Researcher: The target is Host factor-I protein: MKYMHMFFDSILMYLEHYEMPCTFVLSNGKPLKGKVVGRDKYMIYVETEEKQHFLFKSNVMDVIPNEKIDLKTAKESVKNHLSKKTRSGI

The starting design is a 92-residue minibinder: SRFERFNRILERYADKFLREARRLGIDISDAEFEREFERMLEAVNQRIFFGPDPNAPPDFLAAFRNGTAEELEAFLEAMLEDEFEEFVRRLQ

Computed backbone of the complex, before any changes:
Amino acid sequence: MKYMHMFFDSILMYLEHYEMPCTFVLSNGKPLKGKVVGRDKYMIYVETEEKQHFLFKSNVMDVIPNEKIDLKTAKESVKNHLSKKTRSGI
Amino acid sequence: SRFERFNRILERYADKFLREARRLGIDISDAEFEREFERMLEAVNQRIFFGPDPNAPPDFLAAFRNGTAEELEAFLEAMLEDEFEEFVRRLQ
């Protein structure tokens, strides 16, 4: 993966921030279902219902968000909320 | 995997842009171009995830999960072409 690693940290940061449940596909093909609760230079901290897991980034082959995101509706809602706050401050 | 698919797209654009840069007369080694292409990717990454509205969900993840391969490629191409034009302008 020559170039895609450059976007990987940004994807993880997004998933952590929004607490999005994910399926992590590991290098052995095993799925792990959980959410990102932290990360560092080499590792991803994943919380399942039962445990915390510490995954080396190099062992993660895919990250699949569990829910379909309706970004059109979500973006409209967030933008409207922020606009209303800004205008109220005037 | 989705990451492997994206990586192949990016490798294809790296090869395309190097050939175009040399066709335009830019004297650049493979290693030098590799570093410049990585800087282009850093700029694209910044636009996708850290653009002027940090509170909006990144469109990239929606396209990554829900979009076709063609939609994802078109999205990347538009941003990469902008960065390549800037690169050419700096080195001509």

Where do they meet?

Modeller: Binder helices 1 and 2 surround the target's N-terminal helix, notably Y3, M4 and F7. The binder's N-terminus meets the target strand around D62, and helix 3 reaches Y14 and the following stretch of that strand's chain, from P65 onward. All structures and binding effects here are computed predictions, not measurements.

Researcher: What does N7W+D53A do?

Modeller: Predicted binding is weaker, with no reliable pose. N7, in helix 1, hydrogen-bonds to the backbone of target K2, Y3 and M4, while loop residue D53 has no lasting contact. Tryptophan may fit poorly there, but neither replacement is tested alone.

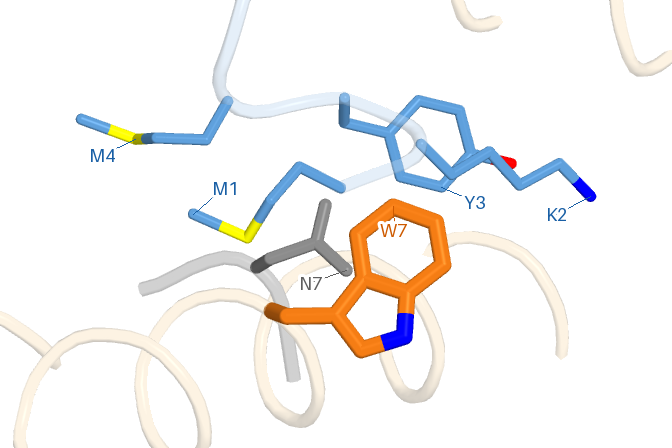
N7W overlaid on the earlier pose near target M1 to M4, with the old side chain gray, the new one orange and the target blue. Dashes in these pictures mark polar contacts in a single prediction; the description keeps to bonds found in a majority of the models.

Researcher: And R2I+F6L?

Modeller: This candidate underperforms in silico, and its placement is uncertain. In helix 1, R2 forms a salt bridge with target D62 and F6 rests against target M4. Isoleucine cannot pair with an acid and leucine offers less surface, so either could matter.

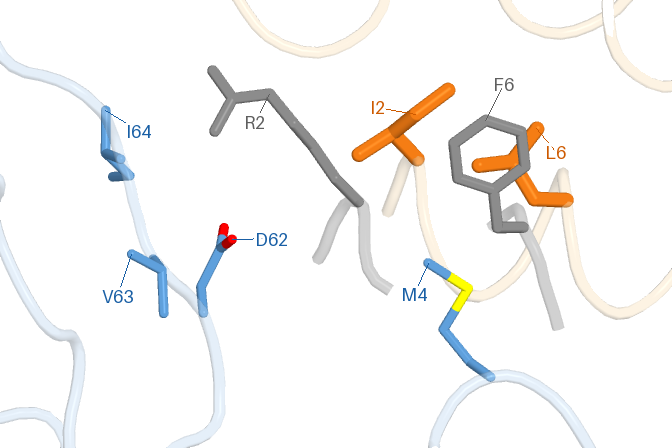
R2I+F6L overlaid on the earlier pose, with target M4 and D62 to I64.

Researcher: How does L10Y+D59E fare?

Modeller: Predicted binding is reduced, again without a dependable pose. L10, in helix 1, lies against target Y3 and F7, where tyrosine might be too bulky. D59, in helix 3, only grazes the target.

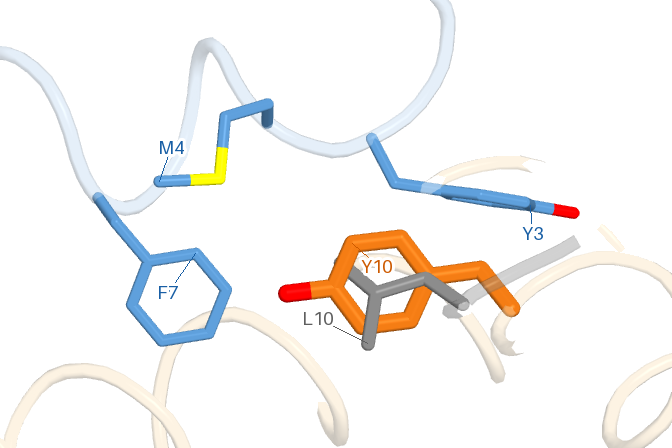
L10Y overlaid on the earlier pose, with target Y3, M4 and F7.

Researcher: What about R2H+R65Y?

Modeller: Predicted binding is much stronger, and this becomes the incumbent. The pose shifts. H2 exchanges the salt bridge for hydrogen bonds to target D62, including a backbone one. In helix 3, R65 bonded to the backbone of target P65 to E67; Y65 instead bonds to the V63 backbone and packs against V63, P65 and I69. Both plausibly fasten the binder to the strand, and they share the credit.

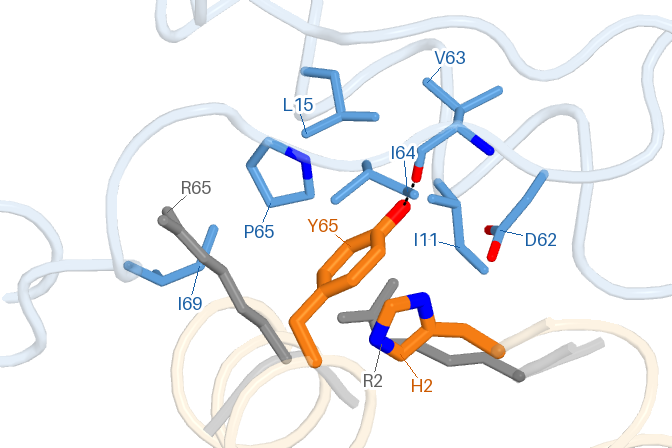
R2H+R65Y beside target D62 to P65 and I69.

Researcher: What happens with F49L?

Modeller: The modelled interaction gets weaker. F49, in helix 2, covers target S10, I11 and M13. Leucine misses I11, and neighbouring F50 loses target M13, suggesting that this patch needs the broader ring.

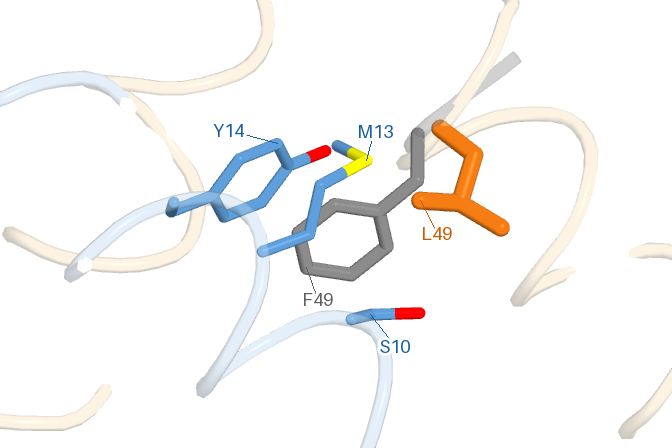
F49L near target S10, M13 and Y14.

Researcher: And S1N+F64E?

Modeller: Predicted binding is far weaker, and no pose is trustworthy. N-terminal S1 had bonded to the backbone of target M61, and F64, in helix 3, had touched target I11. A charge against that hydrophobic residue is probably costly, though S1N may contribute.

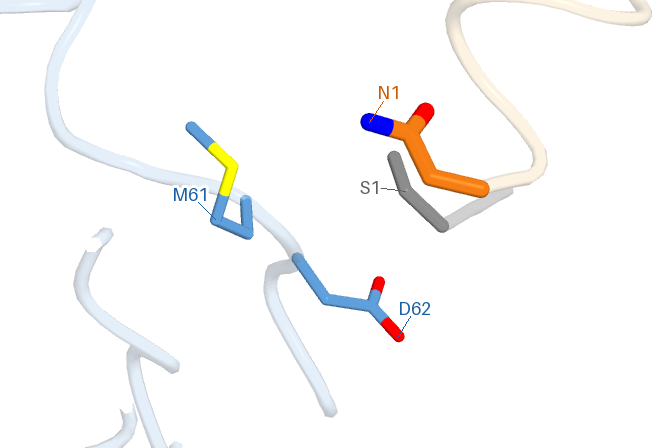
S1N with target M61 and D62.

Researcher: What comes of F3Y+F50Y?

Modeller: The pair is predicted to weaken binding. F3, in helix 1, nestles among target M1, M4, F8, D62 and V63. Tyrosine loses V63, and S1 loses its bond to target M61. In helix 2, Y50 keeps F50's contact with target M13. The largely nonpolar pocket at binder position 3 may resist a hydroxyl.

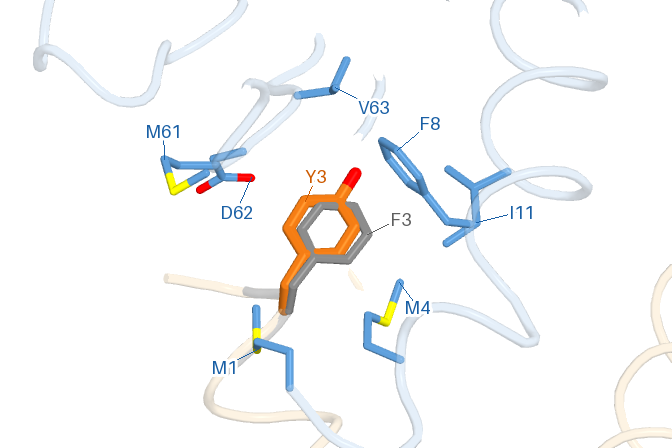
F3Y among target M1, M4, F8, D62 and V63.

Researcher: How about N7Q+P58Q?

Modeller: It outperforms the incumbent in silico and takes its place. N7 bonded to the backbone of target K2 and Y3 in this pose; the longer Q7 bonds to that of Y3 and M4 and leans on Y3. In helix 3, P58 hardly reached the target, whereas Q58 contacts Y14 and K72 and bonds to the D70 backbone. Either amide could be helping.

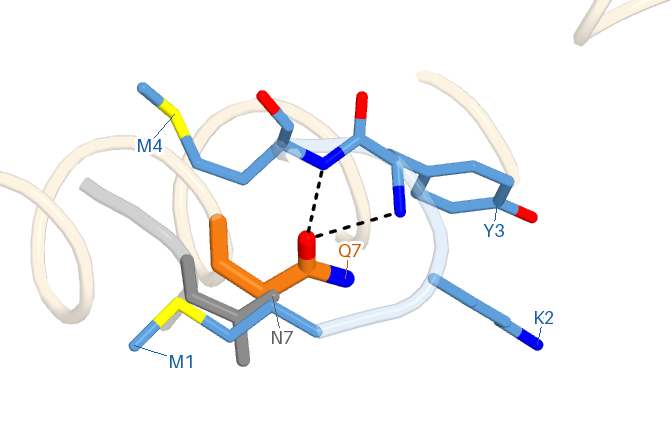
N7Q beside target M1 to M4.

Researcher: What does F6G+F60M give?

Modeller: Predicted binding drops sharply, leaving no credible pose. F6 had covered target M4 and F7, and F60, in helix 3, target I11. Glycine removes the side chain and can destabilize a helix, while methionine replaces a ring with a flexible chain. Their effects cannot be separated.

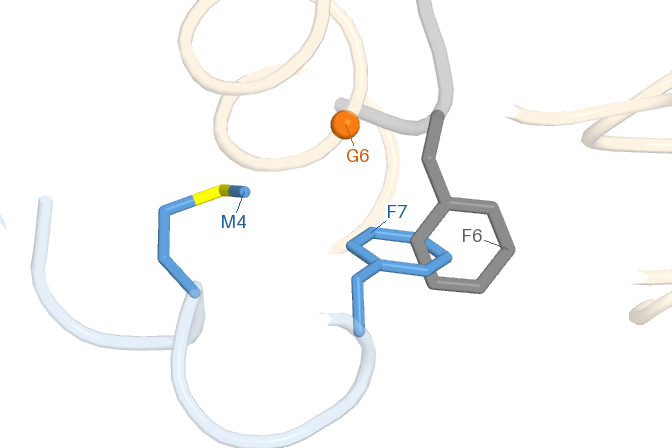
F6G with target M4 and F7.

Researcher: And F49L+Q58M?

Modeller: The modelled interaction gets much weaker. L49 loses target S10 and I11 and picks up Y14. M58 gives up the D70 backbone bond and moves to target Y18 and M20, while H2 loses part of its hold on target D62. F49L was already unfavorable alone, so methionine's share is unclear.

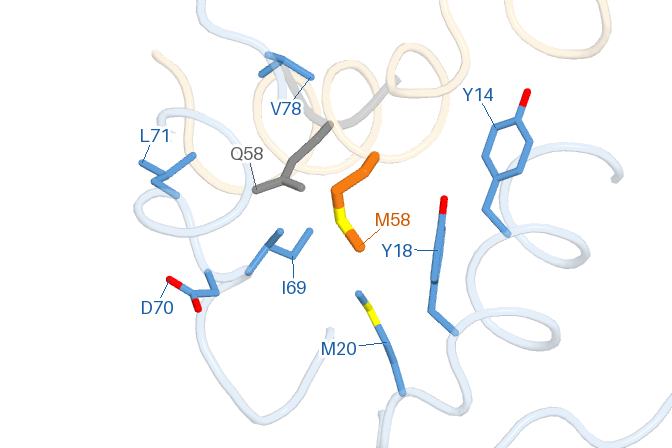
Q58M with target Y14, Y18, M20 and D70.

Researcher: What about L41M+Y65F?

Modeller: This underperforms in silico. L41, in helix 2, touches target Y3, M6 and F7; methionine loses M6. F65 gains target I11 and L15 but lacks the bond to the V63 backbone, and Q58 loses its bond to target D70. The tyrosine hydroxyl may be an anchor, although L41M confounds that reading.

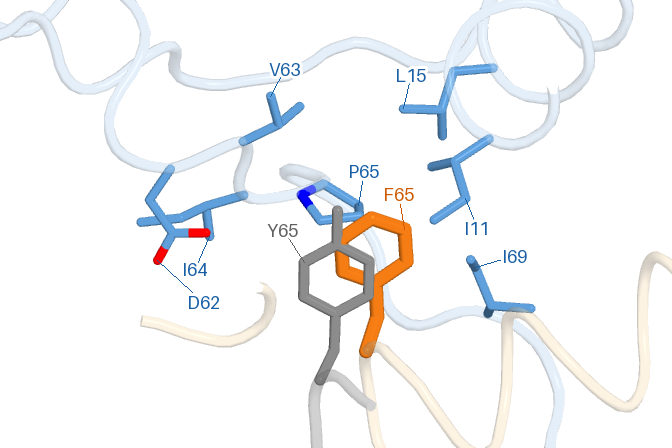
Y65F near target I11, L15, V63, P65 and I69.

Researcher: How does A14H do?

Modeller: Predicted binding is improved, making this the incumbent. Alanine and histidine both touch target Y3 from helix 1, and binder E38 loses its contact with that residue. The imidazole may cover the tyrosine ring better, but the contacts alone don't explain the gain.

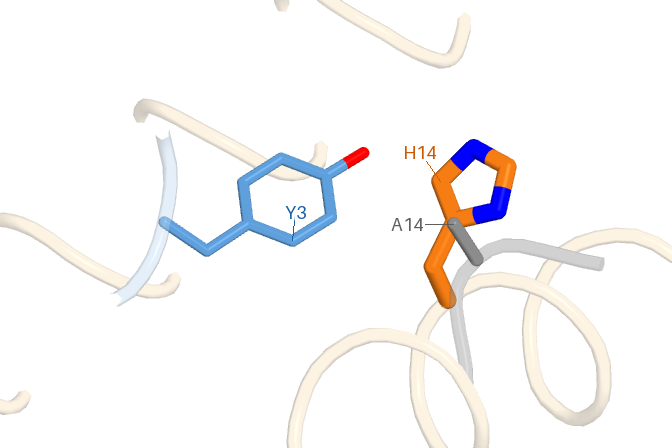
A14H beside target Y3.

Researcher: And F64V?

Modeller: Predicted binding is greatly reduced. F64 spans target M4 and I11, whereas valine makes no stable contact. Binder E4 also loses target M1, and a new salt bridge from binder E71 to target K75 does not compensate. Being hydrophobic seems insufficient here without the ring's reach.

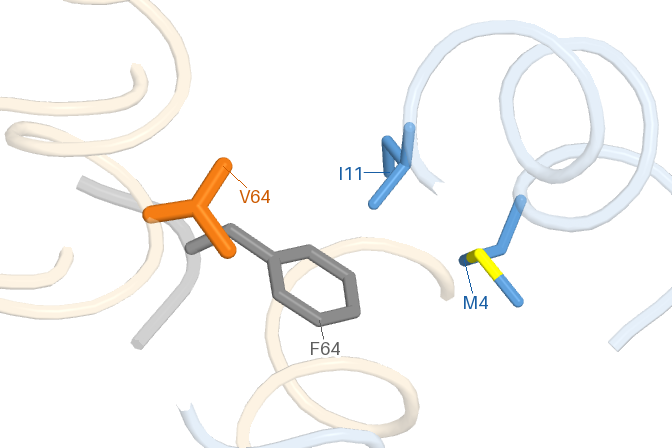
F64V with target M4 and I11.

Researcher: What does V44I do?

Modeller: It is predicted to weaken binding. Both side chains meet target F7 from helix 2, but binder L10 now loses F7, and binder N55 and D59 lose contacts with target K72. The extra carbon may crowd a snug fit.

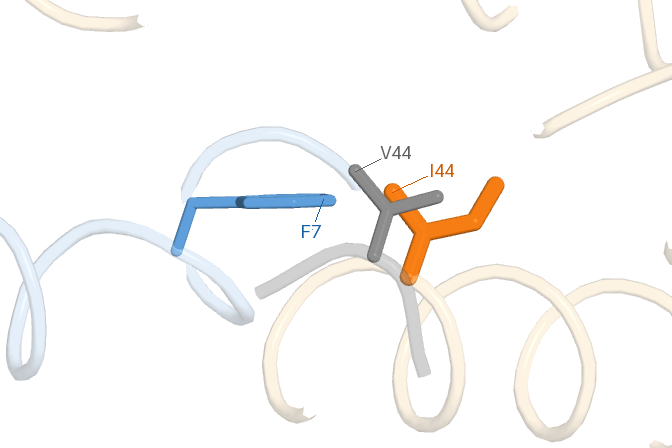
V44I against target F7.

Researcher: How about F37E+Q58W?

Modeller: The candidate underperforms by a wide margin in silico. In helix 2, E37 still touches target Y3, but with a charge where there was a ring. W58 spreads over target Y14, Y18, I69 and A74 and forfeits the D70 backbone bond. Q7 also loses its bond to target Y3. The added hydrophobic contact evidently fails to offset the losses, whichever replacement causes them.

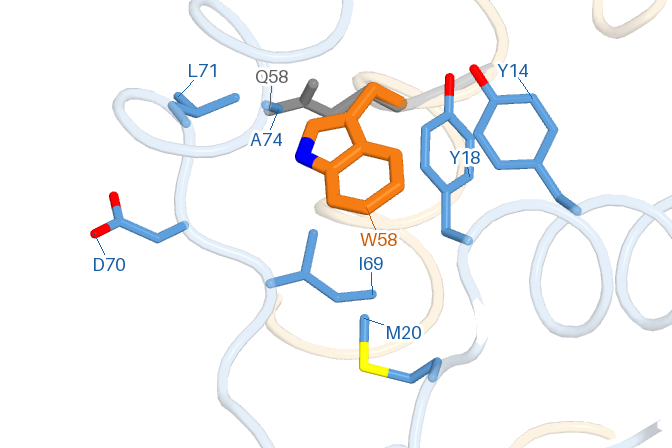
Q58W with target Y14, Y18, I69, D70 and A74.

Researcher: And Q7N?

Modeller: The modelled interaction gets weaker. Asparagine bonds to the backbone of target K2, Y3 and M4 but no longer packs against Y3. Farther away, N55 loses target K72, and D59 its bonds to the K72 and T73 backbone. This isolates glutamine's advantage in the incumbent; its length perhaps lets both ends of the interface settle together.

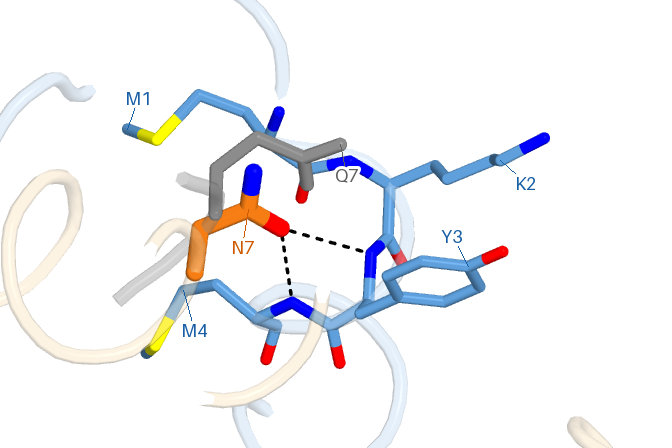
Q7N beside target M1 to M4.

Researcher: Which design is best overall?

Modeller: The one carrying R2H+N7Q+A14H+P58Q+R65Y. Its predicted binding is much stronger than the starting design's, and its interface is modelled with confidence.

Its sequence is: SHFERFQRILERYHDKFLREARRLGIDISDAEFEREFERMLEAVNQRIFFGPDPNAPQDFLAAFYNGTAEELEAFLEAMLEDEFEEFVRRLQ

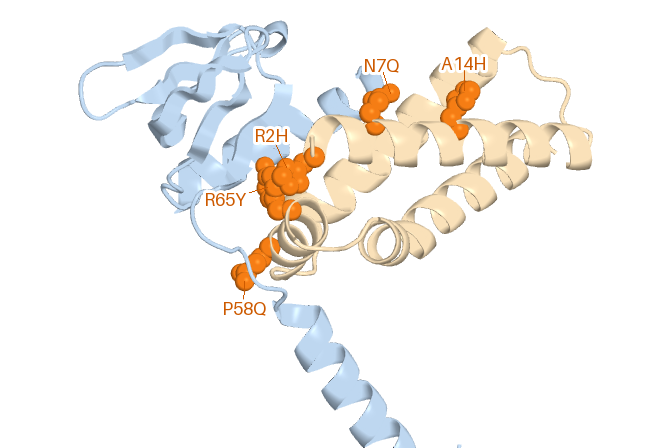
The final complex, with the target pale blue, the binder pale orange and the side chains that differ from the start as orange spheres.

Researcher: So what does this target want from a binder?

Modeller: The predictions favor close hydrophobic packing around its N-terminal helix. Binder F64 and F49 have the clearest support, reaching target M4, I11 and M13, and V44 suits target F7. H14 is preferred to alanine beside target Y3. Binder F3, F6, L10, F37, L41 and F60 complete the packing, though their evidence comes from paired replacements.

Around that core, the predictions favor polar groups that meet the target's backbone: Q7 at the start of its helix and, with shared credit, H2 and Y65 along the strand and Q58 at target D70. They argue against shrinking the rings at binder positions 49 and 64 or enlarging V44 and, less certainly, against putting charges on hydrophobic patches or trading backbone hydrogen bonds for nonpolar bulk.